Interviewer: The target is MgrA, a helix-turn-helix transcriptional regulator from Bacillales, with this sequence: MELNSYFTDIYYYLHPTHEQTISHQSVRILQMIQKEDDVTVSFVSVALKISHNTASEHIKKLVKNGWIIKNRSEQDQRKVYLELTSAGIAVLKENTELDELKLQKALNKLKEDEKTQVIQAFRLLSEAAK

The starting binder is this nanobody: QVQLQESGGGLVQAGGSLRLSCAASGRTISDFVLGWYRQAPGKERELVATIGIDGDTYYADSVRGRFTIARDNAKNTVYLQMNSLNPEDTAVYYCNAINTDDDTVDGIQYWGQGTQVTVSS

The two are predicted to dock like this:
């Protein structure tokens, strides 16, 4: 599919230059907390198809790293939700986003109407993917 | 309650080094994740480095290989050794502490007041 070819070009040329220093599972959990509402240990267990105990151990490590914290629900104080810290947001951005400087350089080669077209196309696909 | 006080900032020439210190008072920091953040004029505050209670470290890409975070629980202090400084490192640097006990829910983050680092070319 031609769209996939463009996507791999974009990632190859615009990805961050650093080596990823955190596990794939850590990125998946942090991203889940960013993208979903009311993420609990049970939510992570179901979504990743791992045991509750295994999910709990992964989450404990992320808490010990300072990337997430636990919050109690005001509606039901038996429910504990996960939230990204400032560090967790930063770690996630570095491990999931395109390099900002490289992206800006590429966009600066485009005419203003071409930038608008690219942004709108990405917006349409992003909304369709949800 | 934890109070954080940064020190060691100042003016340094490009290529130089500085060591920042953050002294904690009120509680021991052994159960806290500690971190350094920075904010340059007109920019959002960004992560520089963290050190977990197990000693695991994380560094932002922009500082990896040049900066080292270390904790000294006996002195209740966290350090940031900054080598090979360049003008883009110019910012106010903030110390941060987060309680990460397994039973801690609705944990509180503590921030210092910041220390200025200026790197001249």
């Amino acid at each position: 599919m031609e769209l996939n070819s463009y996507f791999t070009d974009i990632y190859y040329y615009l990805h961050p230059t650093h080596e990823q220093t955190i596990s794939h599972q850590s990125v998946r959990i942090l991203q889940m907390i960013q993208k979903e509402d009311d993420v609990t240990v049970s939510f992570v267990s179901v979504a990743l198809k791992i045991s509750h105990n295994t999910a709990s151990e992964h989450i404990k490590k992320l808490v010990k790293n300072g990337w997430i914290i636990k919050n109690r629900s005001e509606q039901d104080q038996r429910k504990v939700y996960l939230e990204l810290t400032s560090a967790g947001i930063a770690v996630l951005k570095e491990n999931t986003e395109l390099d900002e400087l490289k992206l800006q350089k590429a966009l600066n080669k485009l005419k203003e109407d071409e930038k608008t077209q690219v942004i709108q196309a990405f917006r349409l696909l992003s909304e369709a993917a949800k | 309650q934890v109070q954080l006080q940064e020190s060691g900032g100042g003016l340094v020439q490009a290529g130089g080094s500085l060591r920042l210190s953050c002294a904690a008072s009120g509680r021991t920091i052994s159960d806290f994740v500690l971190g350094w953040y920075r904010q340059a004029p007109g920019k959002e505050r960004e992560l520089v480095a963290t050190i977990g209670i197990d000693g695991d470290t994380y560094y932002a890409d922009s500082v990896r290989g040049r900066f080292t975070i270390a904790r000294d629980n006996a002195k209740n202090t966290v350090y940031l050794q900054m080598n090979s400084l360049n003008p883009e490192d110019t910012a106010v640097y903030y110390c941060n502490a987060i309680n990460t006990d397994d039973d801690t829910v609705d944990g509180i983050q503590y921030w210092g007041q910041g220390t200025q680092v200026t790197v001249s070319s």

How does it sit on the target?

Designer: Every structure and binding effect here is inferred by computation, not observed. Numbering runs sequentially along each chain, without an antibody scheme.

In the binder's CDR2, Tyr58 lies against target Ile22, Trp67 and Val91 and hydrogen-bonds to Glu94 and Asn95, while Asp56 forms a salt bridge with target Lys61. Val33 in CDR1 rests on target Asn65 and Gly66. Along CDR3, Ile98 meets target Thr85, Thr100 meets Val63, Asp102 pairs with Lys60, and Val105 covers the strand from Lys70 to Arg72. Framework residues Tyr37 and Leu47 lean on the target helix carrying Ser86, Ala87 and Ala90.

Interviewer: With that binder as the baseline, what about tyrosine 58 to serine with aspartate 106 to tryptophan?

Designer: Predicted binding is much weaker. No reliable pose emerges, so the reason is an inference. Serine lacks the ring and reach of Tyr58, while tryptophan adds bulk where CDR3 only brushed target Lys70. Either could contribute.

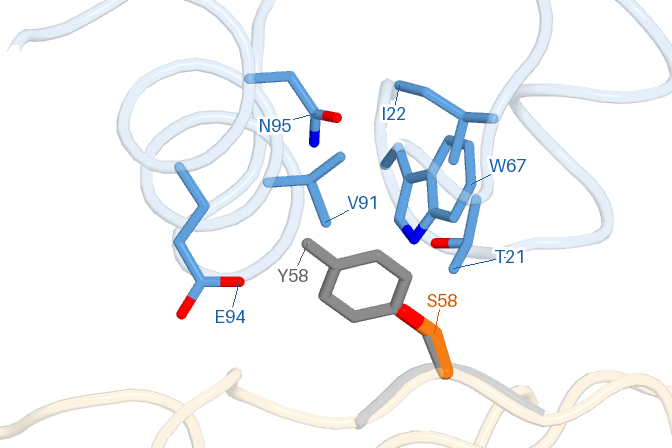
Tyrosine 58 to serine, overlaid on the earlier pose, with the old side chain gray, the new one orange, and target Thr21, Ile22, Trp67, Val91, Glu94 and Asn95 blue. Each close-up shows one of several predicted models, with close polar atoms joined by dashes; a bond that most other predictions lack is treated as absent in the text.

Interviewer: And threonine 50 to isoleucine?

Designer: That is expected to hurt. Thr50 in CDR2 grazes target Asn65, Trp67 and Ala87, and the variant cannot be placed with confidence. The spot may need a hydroxyl or lack room for isoleucine.

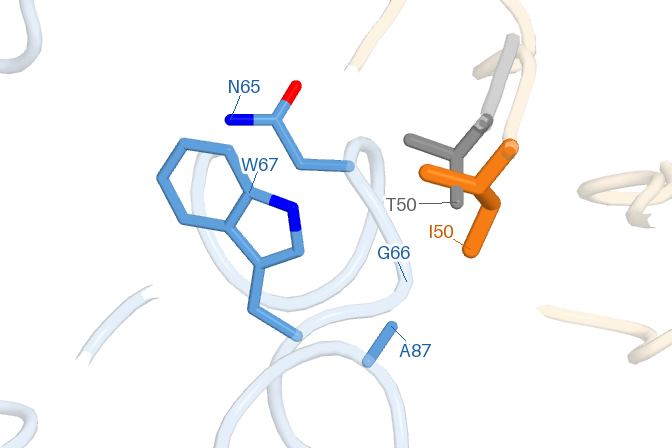
Threonine 50 to isoleucine, beside target Asn65, Gly66, Trp67 and Ala87.

Interviewer: Tyrosine 58 to proline, with aspartate 106 to asparagine?

Designer: The pair is expected to hurt badly, and leaves the pose uncertain. Asparagine is a mild change, so I suspect proline, which removes the ring and hydroxyl and constrains the backbone.

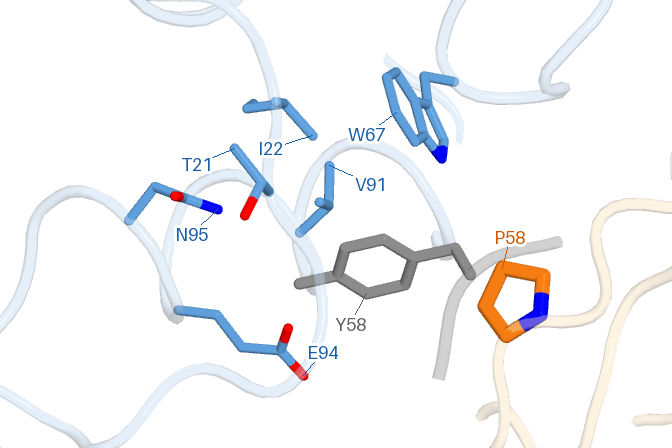
Tyrosine 58 to proline, near target Ile22, Trp67, Val91, Glu94 and Asn95.

Interviewer: What about isoleucine 98 to proline and threonine 104 to valine?

Designer: Modelled binding falls sharply. Ile98 rested on target Thr85, whereas Thr104 had no consistent partner. Proline may distort the base of CDR3, but there is no dependable pose to check.

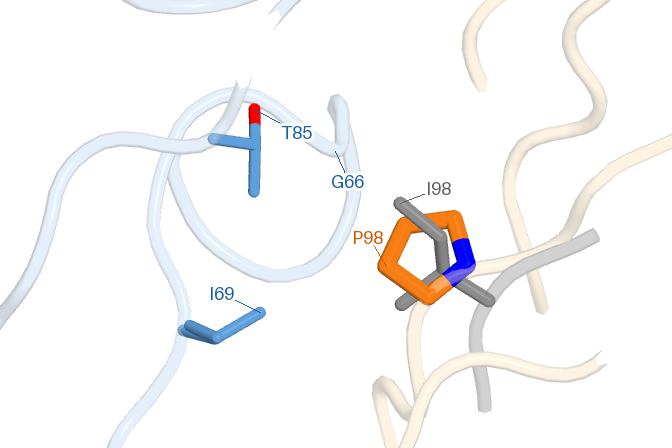
Isoleucine 98 to proline, with target Gly66, Ile69 and Thr85.

Interviewer: Aspartate 56 to asparagine, plus threonine 100 to valine?

Designer: Predicted binding is about the same, so the baseline stays. Asn56 gives up the salt bridge to target Lys61 and only brushes Asn65. Valine, shaped like threonine, still meets target Val63. The bridge seems dispensable, unless the two effects cancel.

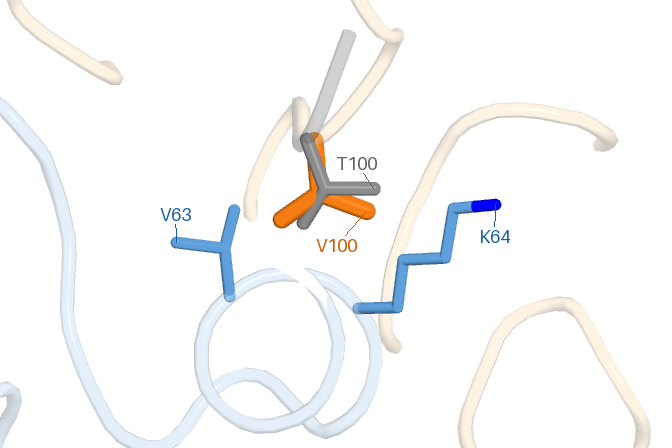
Threonine 100 to valine, beside target Val63 and Lys64.

Interviewer: How about valine 33 to isoleucine with glycine 52 to serine?

Designer: Together they are expected to hurt greatly. Val33 lay on target Asn65 and Gly66, with Gly52 just reaching Lys64. Both grow, and no convincing pose remains, which suggests crowding at this end of the target's helix.

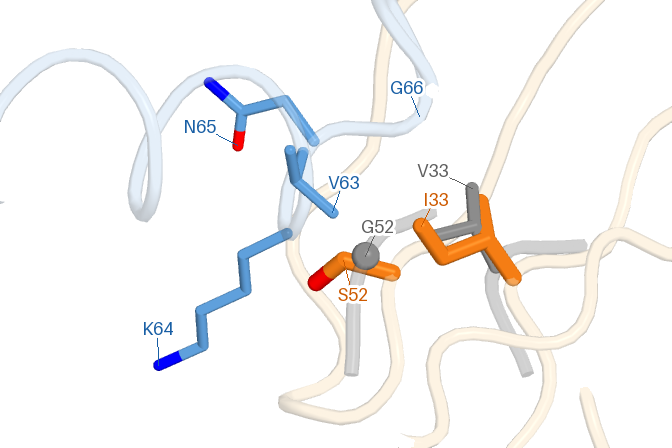
Valine 33 to isoleucine and glycine 52 to serine, with target Val63 through Gly66.

Interviewer: Threonine 100 to arginine?

Designer: Predicted binding is far weaker, with no trustworthy pose. A compact residue against target Val63 becomes long and positive, perhaps too large and too close to the target's Lys64.

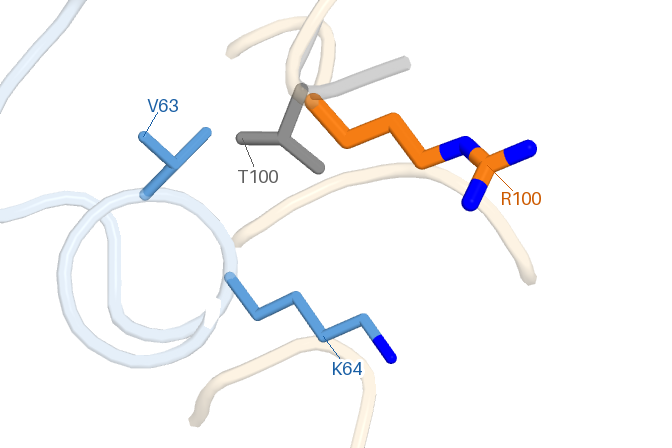
Threonine 100 to arginine, beside target Val63 and Lys64.

Interviewer: What does aspartate 106 to serine do?

Designer: It makes little predicted difference and is not kept. Ser106 skims target Lys70 and Asn71, while Val105 loses its packing on them and Tyr37 slips off target Ser86. The charge at 106 appears unnecessary in this baseline.

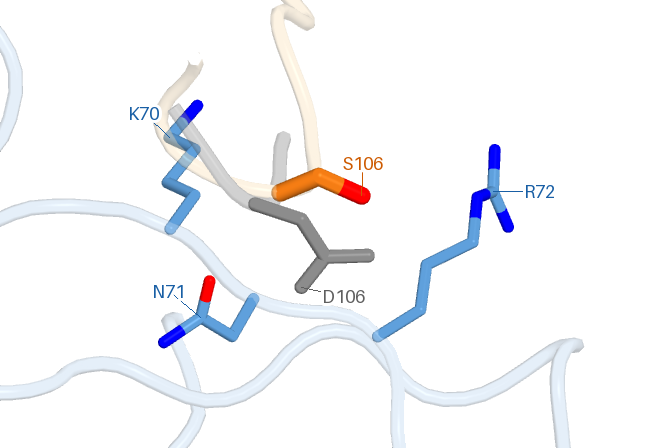
Aspartate 106 to serine, along target Lys70, Asn71 and Arg72.

Interviewer: And glycine 52 to leucine?

Designer: That is expected to hurt severely. Glycine sat at the edge of target Lys64, and with leucine the binder finds no clear placement. A side chain here probably blocks CDR2's approach.

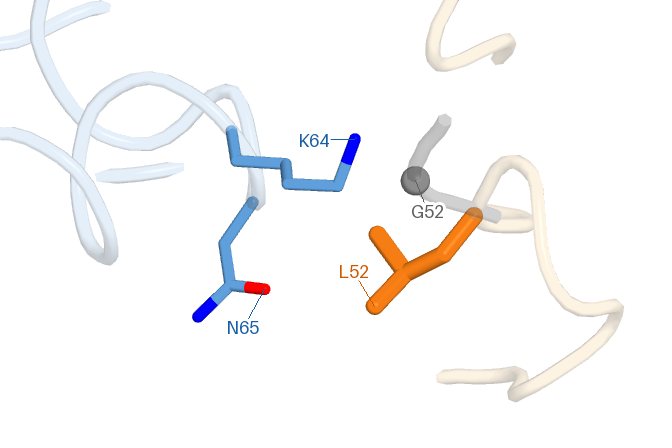
Glycine 52 to leucine, near target Lys64 and Asn65.

Interviewer: Tyrosine 58 to leucine?

Designer: Predicted binding is weaker, and the pose is unresolved. Leucine is hydrophobic but cannot hydrogen-bond to target Glu94 or Asn95. The site seems to want both tyrosine's flat ring and its polar tip.

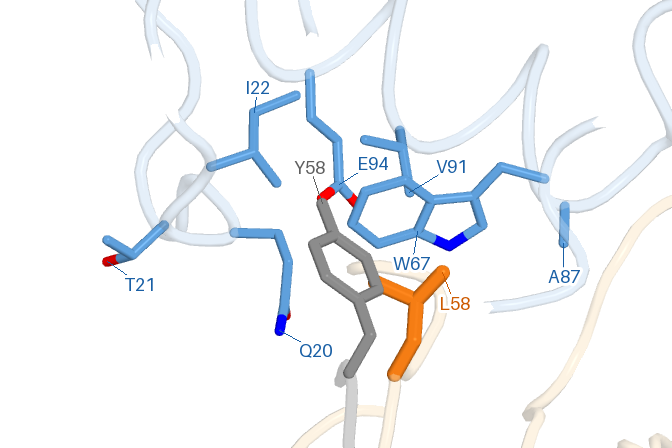
Tyrosine 58 to leucine, among target residues including Ile22, Trp67, Val91 and Glu94.

Interviewer: What about tyrosine 59 to aspartate with valine 105 to arginine?

Designer: Expected binding is essentially unchanged, and neither is kept. Position 59 grazes target Glu94 either way. Arg105 gives up valine's packing along the target strand, just touching Asn71. Binder Arg64 gains target His18, while Tyr37 leaves Ser86, so gains may offset losses.

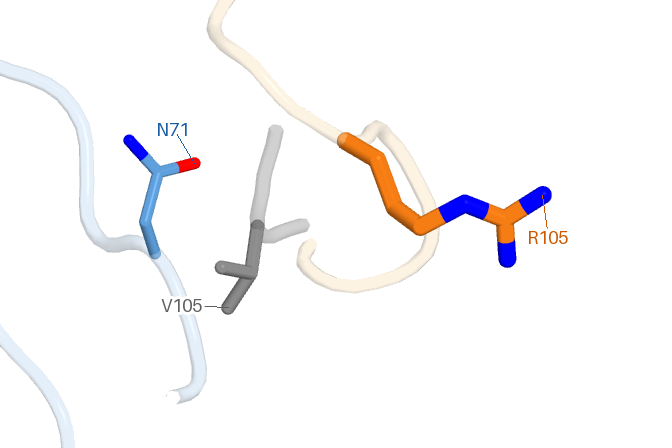
Valine 105 to arginine, near target Asn71, with the old binder overlaid on the new pose.

Interviewer: Aspartate 56 to asparagine, with glutamine 109 to glutamate?

Designer: Predicted binding is stronger, and this becomes the baseline. Gln109 had no steady partner, but Glu109 lies against target Thr85 and Ser86, hydrogen-bonding to the serine's backbone and side chain. A carboxylate suits the start of a helix, where backbone amides are exposed. Binder Trp111 also reaches Ser86. Meanwhile, position 56 loses target Lys61, Tyr58 loses Trp67, and Val105 loses Lys70. The contacts point toward Glu109, though no variant isolates it.

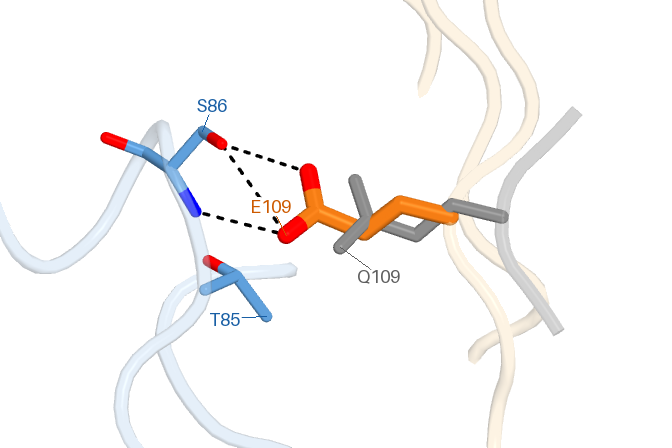
Glutamine 109 to glutamate, beside target Thr85 and Ser86.

Interviewer: Isoleucine 98 to valine?

Designer: This substitution is expected to help and is carried forward. Valine still meets target Thr85, and backbone hydrogen bonds appear from Asp102 to target Lys70 and from Val105 to target Arg72. Some packing on target Val63, Asn65 and Asn71 goes. The shorter side chain may let CDR3 settle against the strand.

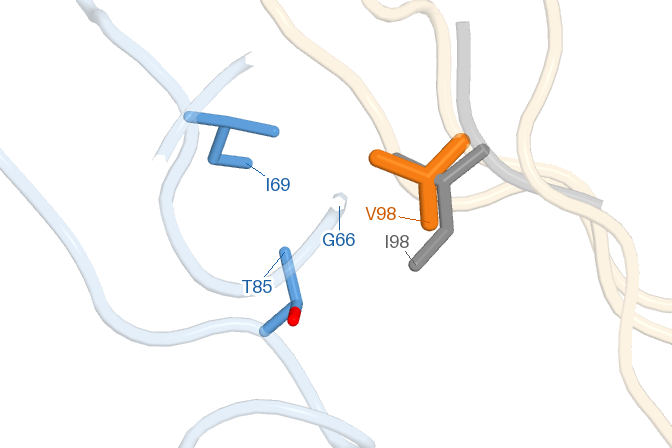
Isoleucine 98 to valine, with target Gly66, Ile69 and Thr85.

Interviewer: And isoleucine 53 to valine?

Designer: Modelled binding weakens. Ile53 in CDR2 just reached target Lys64, and valine falls short. CDR3's new backbone hydrogen bonds also vanish, which that small local change doesn't readily explain.

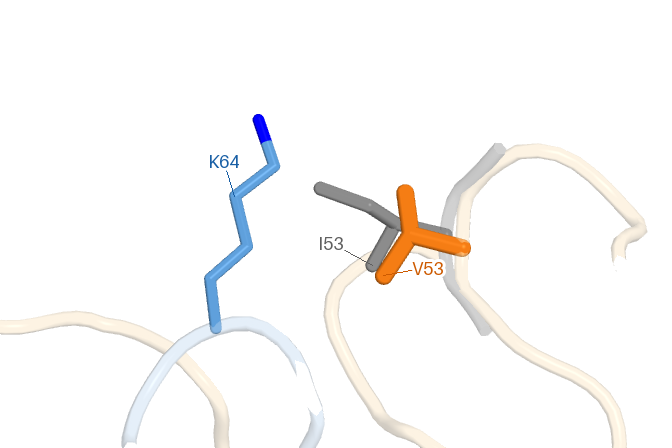
Isoleucine 53 to valine, near target Lys64.

Interviewer: What if isoleucine 53 to valine comes with threonine 100 to valine?

Designer: That is also expected to hurt. Val100 touches target Val63 and Lys64, where threonine now met only Lys64. But Val53 again has no stable contact, and Asp102 loses its hydrogen bond and salt bridge to target Lys70.

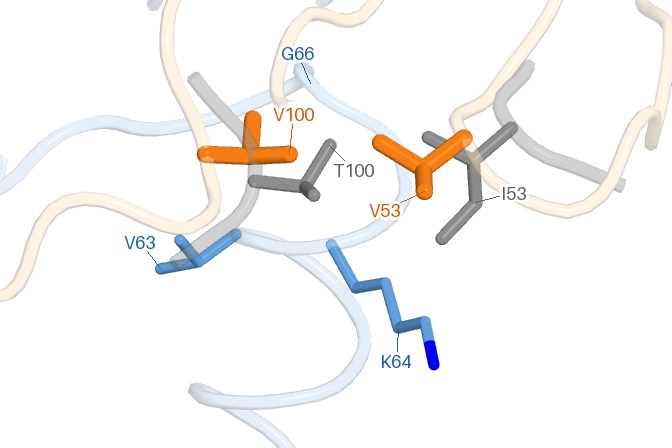
Threonine 100 to valine and isoleucine 53 to valine, with target Val63, Lys64 and Gly66.

Interviewer: Valine 33 to alanine, with threonine 100 to valine?

Designer: Predicted binding strengthens, and both join the baseline. Ala33 only skims target Lys64 through Gly66, where valine pressed on Gly66, and position 100 shifts from target Lys64 to Val63. Thr50 now hydrogen-bonds to target Trp67, Ile53 bonds backbone to backbone with target Lys64, and Tyr58 gains packing on target Ile22, though Asp102 loses contacts with Lys60 and Lys70. A smaller residue 33 may let CDR2 move closer, but the credit belongs to the pair.

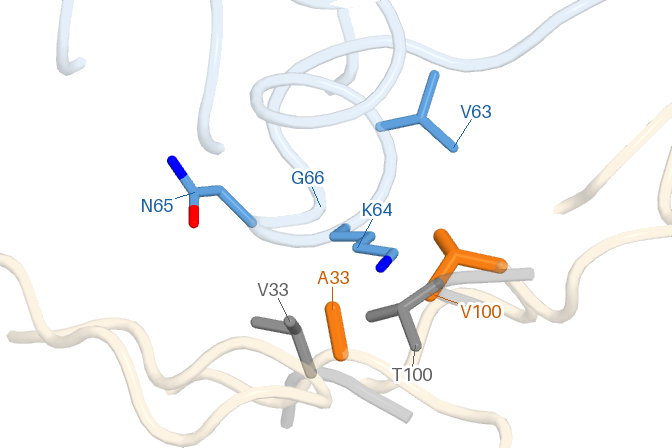
Threonine 100 to valine and valine 33 to alanine, with target Val63 through Gly66.

Interviewer: How about alanine 33 to isoleucine and valine 100 to isoleucine?

Designer: They are expected to hurt a great deal. Ile33 presses on target Asn65 and Gly66, Ile100 keeps Val63, and Val105 gains a backbone bond to Arg72. Yet Thr50 loses its bond to target Trp67, and Ile53 lets go of Lys64. The added bulk plausibly props CDR2 away.

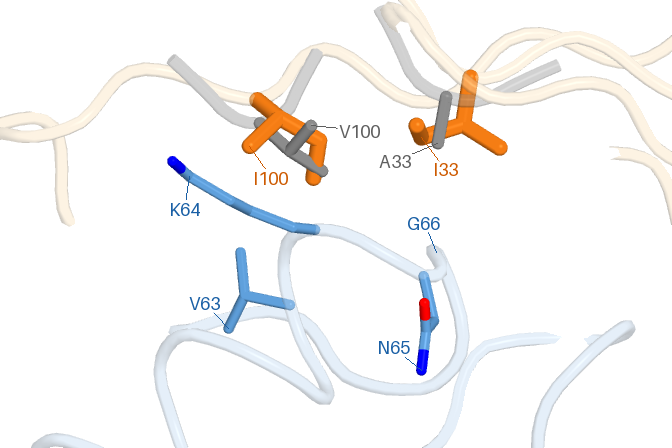
Alanine 33 to isoleucine and valine 100 to isoleucine, with target Val63 through Gly66.

Interviewer: Valine 98 to serine, with glycine 107 to leucine?

Designer: Predicted binding is much weaker. Ser98 loses target Thr85, and Leu107 loses glycine's light touch on target Ile69 through Asn71. Asp106's backbone bond to target Lys70 goes, as does Glu109's packing on Thr85 and Ser86. Either substitution could unseat CDR3.

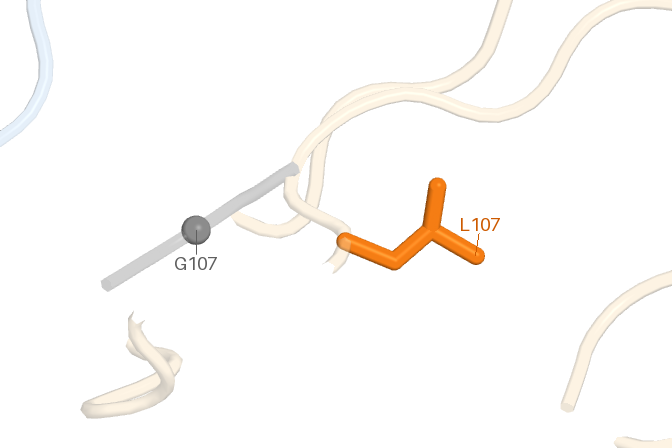
Glycine 107 to leucine, with the old binder overlaid on the new pose and no target residue near enough to draw.

Interviewer: Which design comes out best overall?

Designer: The one combining valine 33 to alanine, aspartate 56 to asparagine, isoleucine 98 to valine, threonine 100 to valine and glutamine 109 to glutamate. Its predicted binding is far stronger than the starting design's, and its interface is modelled with confidence. Its sequence is: QVQLQESGGGLVQAGGSLRLSCAASGRTISDFALGWYRQAPGKERELVATIGIDGNTYYADSVRGRFTIARDNAKNTVYLQMNSLNPEDTAVYYCNAVNVDDDTVDGIEYWGQGTQVTVSS

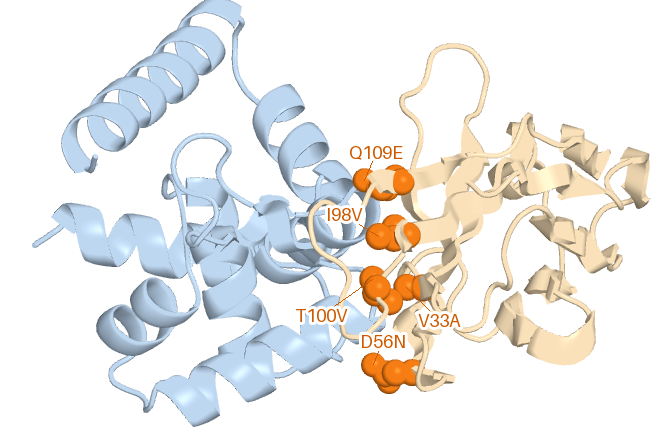
The whole final complex, with the target pale blue, the binder pale orange, and side chains that differ from the start as orange spheres.

Interviewer: So what does this target want from a binder?

Designer: The predictions favor tyrosine at binder position 58, its ring on target Ile22, Trp67 and Val91 and its hydroxyl toward Glu94 and Asn95. Around target Lys64 through Trp67, they favor a close fit, with small Ala33 and Gly52, isoleucine at 53, and hydrogen bonds from Thr50 and Asn56.

In CDR3, they favor compact valines at 98 and 100 against target Thr85 and Val63, and a backbone able to bond with the Lys70 to Arg72 strand. Glutamate at 109 suits the helix start at target Ser86, supported by the binder's Tyr37 and Trp111.

They argue against replacing Tyr58, shortening Ile53, adding bulk at 33, 50 or 52, and putting arginine at 100. Proline or serine at 98 and leucine at 107 also look risky, though they, like extra bulk at 33, appear only alongside other substitutions.